A binder for this site had to cover exposed aromatic and aliphatic side chains while accommodating the charged groups and open backbone between them, where burying a polar atom without a partner is costly. The target was a large ribosomal subunit protein bL12 C-terminal domain-containing protein from Dictyobacter, possibly just one domain of it, and the binder was a nanobody. All structures and effects were computed rather than measured, each effect by comparing how predicted interfaces scored.

Target sequence: MHIFGGFKNRSQQWEPEKPSFTSLQEEIVWDLTYKGKIFAIKTYRVRTGVGLREAKQAVESIERELKAAANPYMDTDKLQSMVQAGQKLQAIKYYREMTGVGLKEAKEAVDWLGASLCNR

Starting nanobody: QVQLVESVGGLVQPGDSLRLSCAASGPSFDLYIYAWFRQVPGKEREFVSHIAYFDWTKYADSVEGRFTISRDSAKRTVYLQMNTLAPEDTAAYYCAAVSQFGGPEGYREENLSWGQGTLVTVSS

Residues are numbered sequentially along each chain, not by an antibody scheme. Each variant was built on the best design so far, the incumbent, and compared with it.

The first variant changed F to Y at position 54 in CDR2 and V to A at position 98 in CDR3. F54 had rested on the target's E26 and V29, while V98 had no steady contact. Predicted affinity rose, and both substitutions were kept. Y54 touched the same residues and A98 remained out of steady contact, so the contacts explained little and neither could be credited alone.

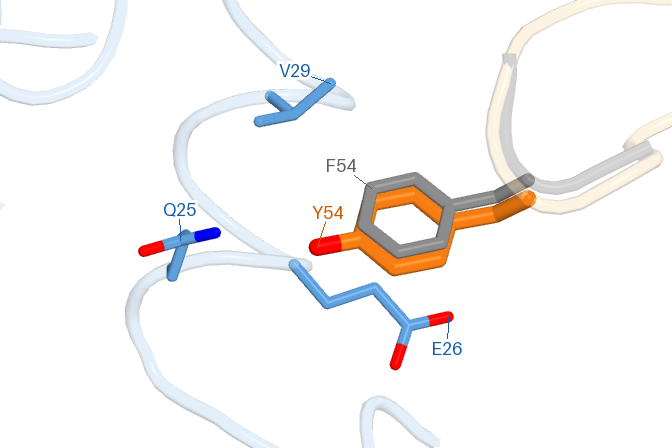
F to Y at position 54, with the old side chain gray, the new one orange and target Q25, E26 and V29 blue. Throughout, dashed lines are the polar contacts of just the one model drawn; the discussion ignores those that don't recur across predictions.

Next came I to L at position 33 and K to I at position 58. I33 had lain against target W14, and K58 had hydrogen-bonded to the backbone of target Q12, Q13 and E15. The pair was predicted to be harmful. The binder shifted, L33 met target F4, I58 met P16 and Y34, and several contacts with W14 disappeared. Isoleucine's inability to replace lysine's hydrogen bonds may have contributed.

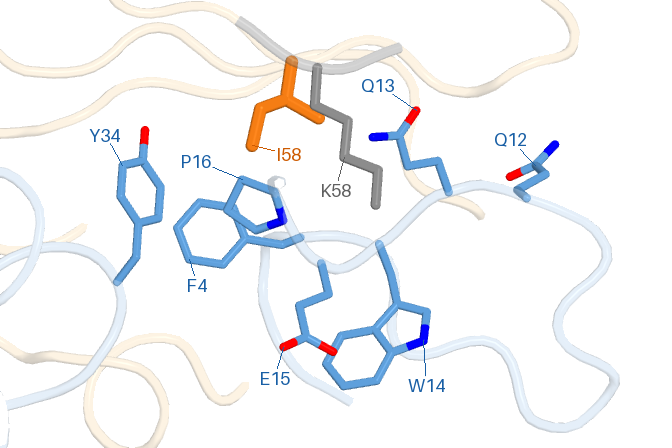
K to I at position 58, with target residues including Q12, Q13, E15, P16 and Y34.

Another variant combined T to V at position 57, Q to I at position 100 and Y to F at position 107. T57 had grazed target P16, Q100 and Y107 had hydrogen-bonded to target T33, and Y107 had also covered W14. It came out ahead in the prediction and became the incumbent. I100 bonded to T33 through its backbone, as did binder G103, while F107 added target Y34 to its packing. Closer backbone pairing and nonpolar coverage plausibly helped, although the substitutions were not separated.

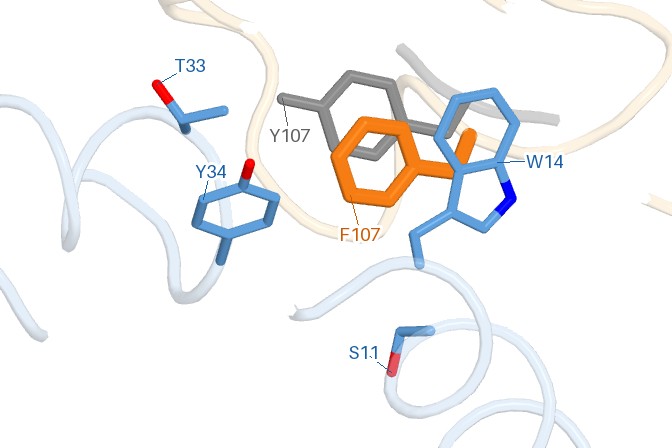
Y to F at position 107, with target S11, W14, T33 and Y34.

V to T at position 57 was then paired with P to R at position 104. V57 had only brushed target P16, whereas P104 had sat against target Y34 and K35. Predicted affinity fell sharply. T57 stayed peripheral, and R104 formed a salt bridge with target E15 but also brought its positive charge near K35. That repulsion, with the loss of proline's rigidity, may have outweighed the new ion pair.

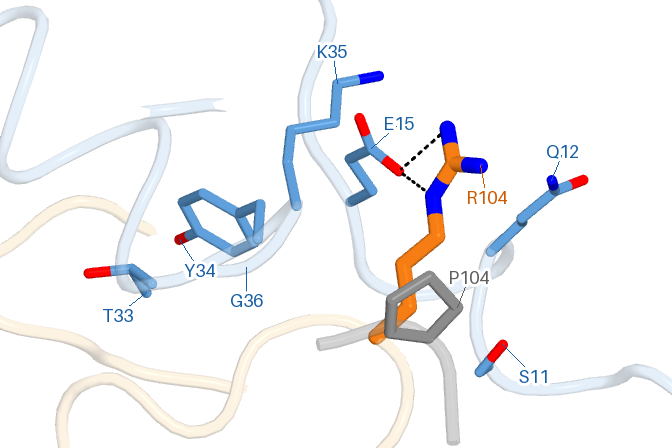
P to R at position 104, with target residues including Q12, E15, Y34 and K35.

The substitution of S to P at position 99 concerned a CDR3 residue with no steady target contact. It was superior by the score and was carried forward. P99 made no steady contact either, but binder F101 now reached target V29, among other rearrangements. Proline restricts the backbone and may have held the loop in a suitable shape.

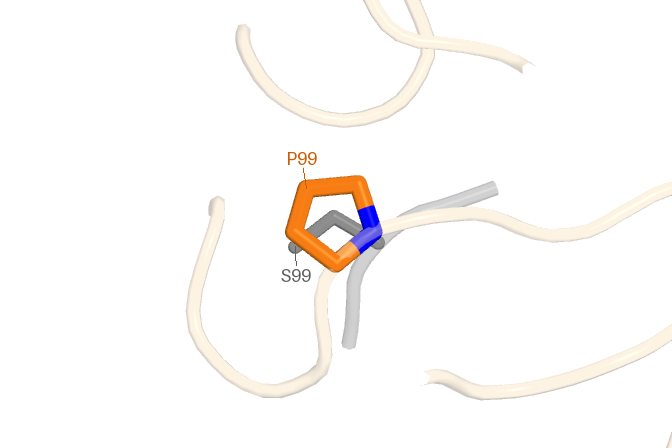
S to P at position 99, with no target residue near enough to be drawn.

The following variant carried K to Y at position 58, P to L at position 104 and F to M at position 107. K58 had bonded to the target backbone, P104 had touched Y34 and K35, and F107 had contacted R10, S11, W14 and Y34. It came out far behind in the prediction. In a shifted pose, Y58 bonded to target W30 instead, L104 lost proline's packing, and M107 retained only W14 and Y34. Any of these losses could have been responsible.

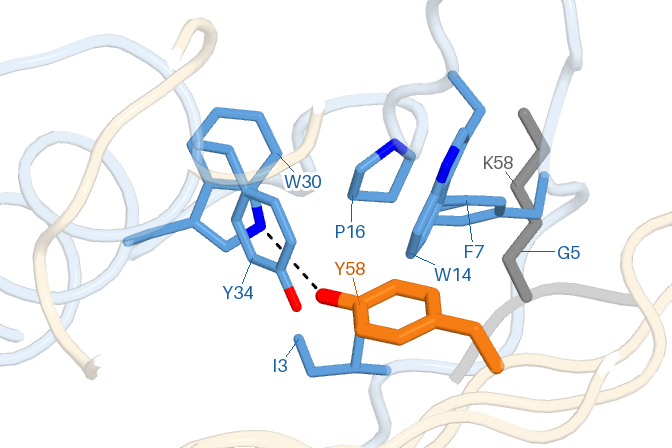
K to Y at position 58, with target residues including F7, P16, W30 and Y34.

F to I at position 101 altered a ring that lay among target V29, L32, E63, L66 and K67. Predicted affinity decreased. I101 preserved these contacts except V29, which binder Y53 also lost. The smaller, branched side chain probably could not span the patch between the helices.

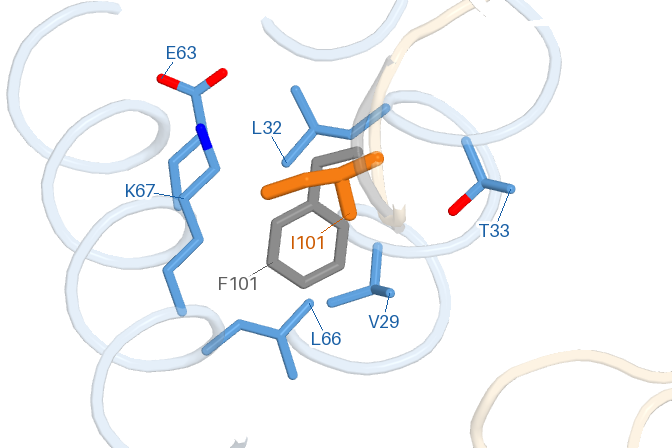
F to I at position 101, with target V29, L32, T33, E63, L66 and K67.

In CDR1, L to Y at position 31 replaced a side chain touching target K67, A70 and T99. The variant was inferior by the score. Y31 held on to K67 alone, suggesting that the long, rigid ring fitted this spot less well than leucine.

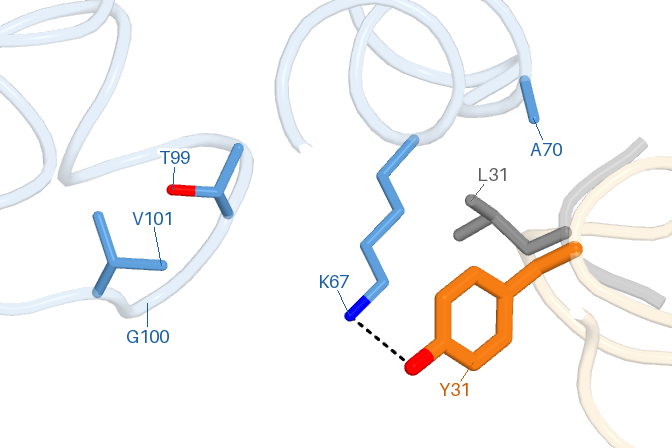
L to Y at position 31, with target residues including K67, A70 and T99.

The binder's own Y34, only marginally in contact with target W14, was changed next, Y to E at position 34. This was predicted to be harmful. E34 was equally marginal, so direct contacts offered no explanation. Losses elsewhere, including the hydrogen bond from binder W56 to target E26, hinted that the tyrosine supported the surrounding loops.

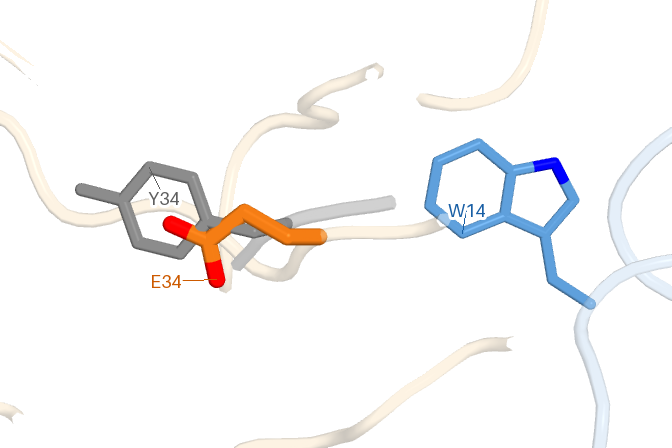
Y to E at position 34 of the binder, with target W14.

One variant joined Y to F at position 54, K to N at position 58 and F to Y at position 107. In the incumbent, Y54 had acquired a hydrogen bond to target Q25, K58 gripped the target backbone, and F107 lay on W14 and its neighbours. Predicted affinity decreased greatly. The binder moved, F54 lacked the Q25 bond, N58 bonded only to Q13, and Y107 met target I3, F4 and T33 instead of W14. The damage could not be apportioned, but every replacement of K58 had accompanied a shifted pose.

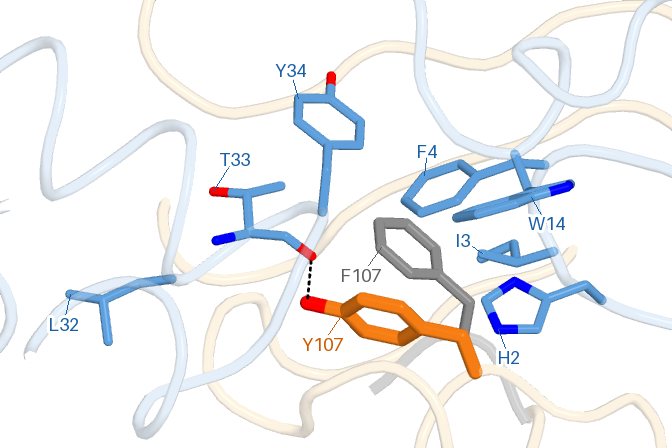
F to Y at position 107, with target residues including I3, F4, W14 and T33.

V to T at position 57 was also tested alone, again removing a valine that scarcely reached target P16. It was predicted to be harmless, though no improvement, and the incumbent stood. T57 was just as remote, and the similarly shaped side chains seemed interchangeable. This pointed to R104 as the likelier cause of the earlier sharp fall.

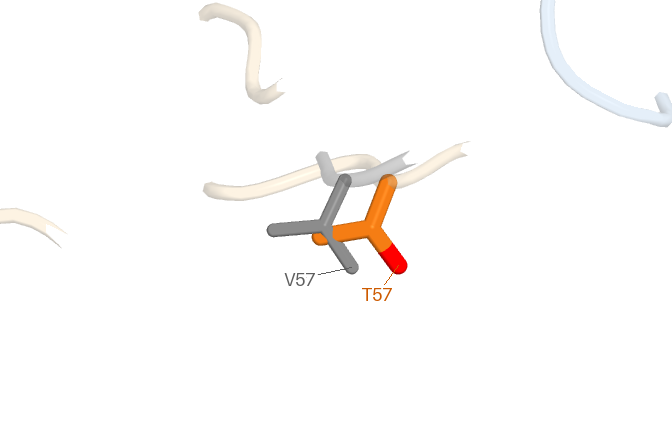
V to T at position 57, with no target residue close enough to be shown.

H to F at position 50, I to L at position 100 and G to E at position 102 were introduced together. H50 had nestled among target W14, P16 and Y34, hydrogen-bonding to Y34, while I100 had lightly touched K67 and G102 had skirted L32 and T33. The variant was far inferior by the score. No reliable binding arrangement emerged, so new contacts could not be read. Losing histidine's hydrogen bond or crowding the glycine's place were both conceivable causes.

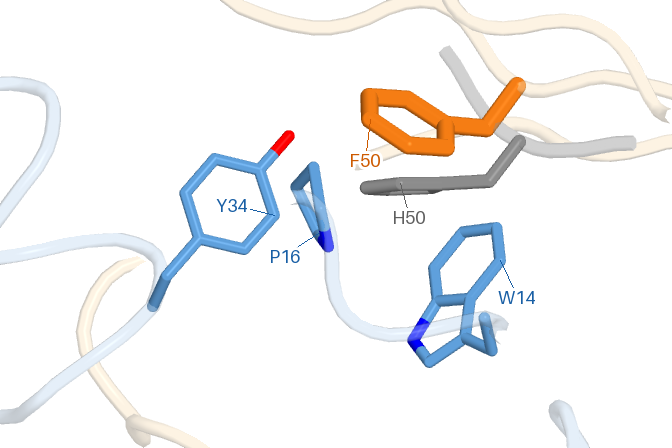
H to F at position 50, with target W14, P16 and Y34.

Y to G at position 54 removed the side chain that bonded to target Q25 and covered E26 and V29. Predicted affinity fell. G54 had no steady contact, and binder W56 lost its hold on target P19 and its bond to E26, suggesting that the ring also steadied its neighbour.

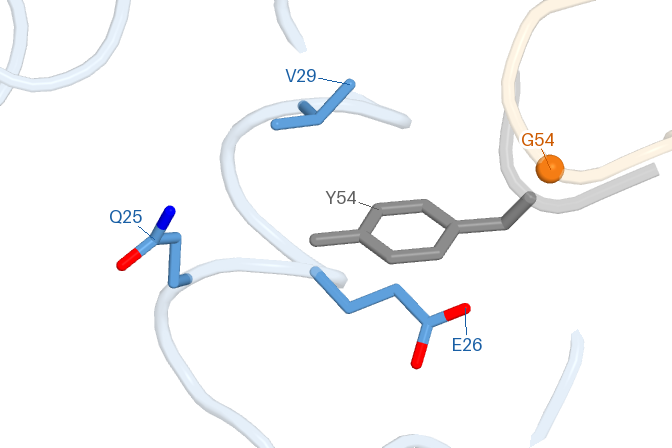
Y to G at position 54, with target Q25, E26 and V29.

Y to L at position 54 put an aliphatic group in place of the same tyrosine beside target Q25, E26 and V29. It came out behind in the prediction. L54 touched only E26, and the W56 hydrogen bond again vanished. Hydrophobic bulk alone apparently did not replace the ring and its hydroxyl.

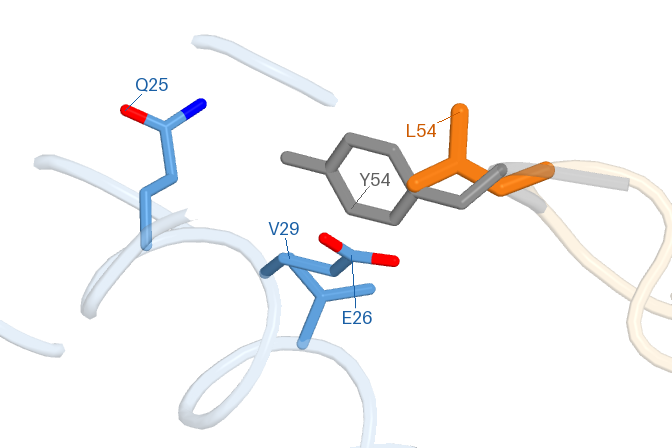
Y to L at position 54, with target Q25, E26 and V29.

L to M at position 112 changed a CDR3 residue resting on target W14. The substitution was predicted to be harmful. M112 still touched W14, but binder K58 lost its bonds to the backbone of Q12 and Q13. The more flexible methionine may have let this target segment settle differently.

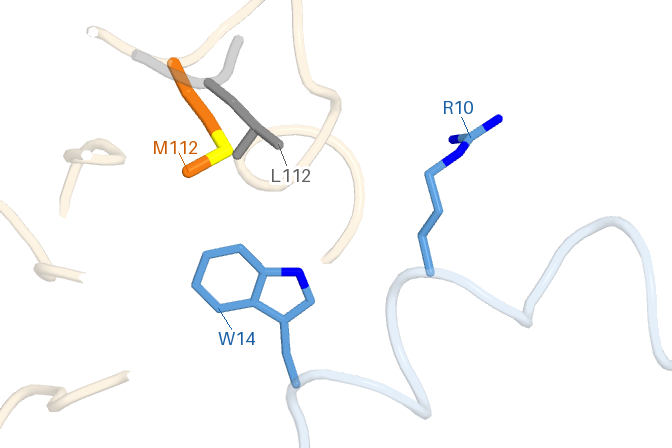
L to M at position 112, with target R10 and W14.

The best design overall was therefore the variant that introduced P99, which also carried Y54, V57, A98, I100 and F107. It was far superior to the start by the score, and its interface was predicted with confidence.

Final nanobody: QVQLVESVGGLVQPGDSLRLSCAASGPSFDLYIYAWFRQVPGKEREFVSHIAYYDWVKYADSVEGRFTISRDSAKRTVYLQMNTLAPEDTAAYYCAAAPIFGGPEGFREENLSWGQGTLVTVSS

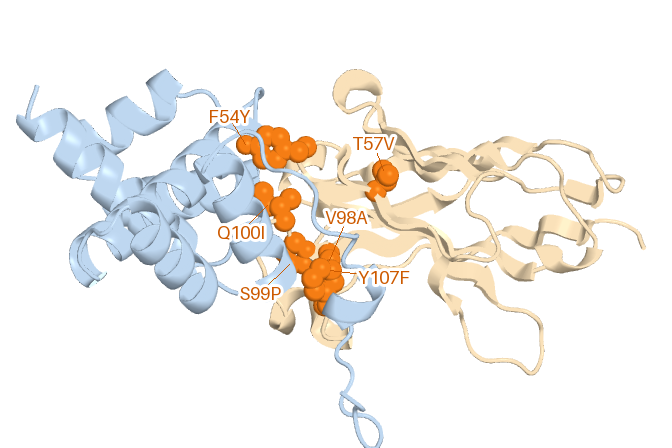
The final complex, with the target pale blue, the binder pale orange and side chains that differ from the start as orange spheres.

Taken together, the predictions favored enclosing target W14 with the binder's A35, F37, H50, A96, A98, F107 and L112, with leucine preferred to methionine at 112. On the target's helices they favored tyrosine at binder position 54 beside W56, phenylalanine at 101 across V29, L32 and L66, and leucine at 31 against K67 and A70. Away from direct packing, proline at 99 and tyrosine at 34 were preferred, while 57 accepted valine or threonine. Evidence from combined substitutions, and thus less certain, supported K58 for the target backbone at Q12, Q13 and E15, H50 for target Y34, and G102 and P104 in CDR3. The predictions disfavored smaller side chains at 54 and 101, tyrosine at 31, glutamate at 34 and, probably, a positive charge beside target K35.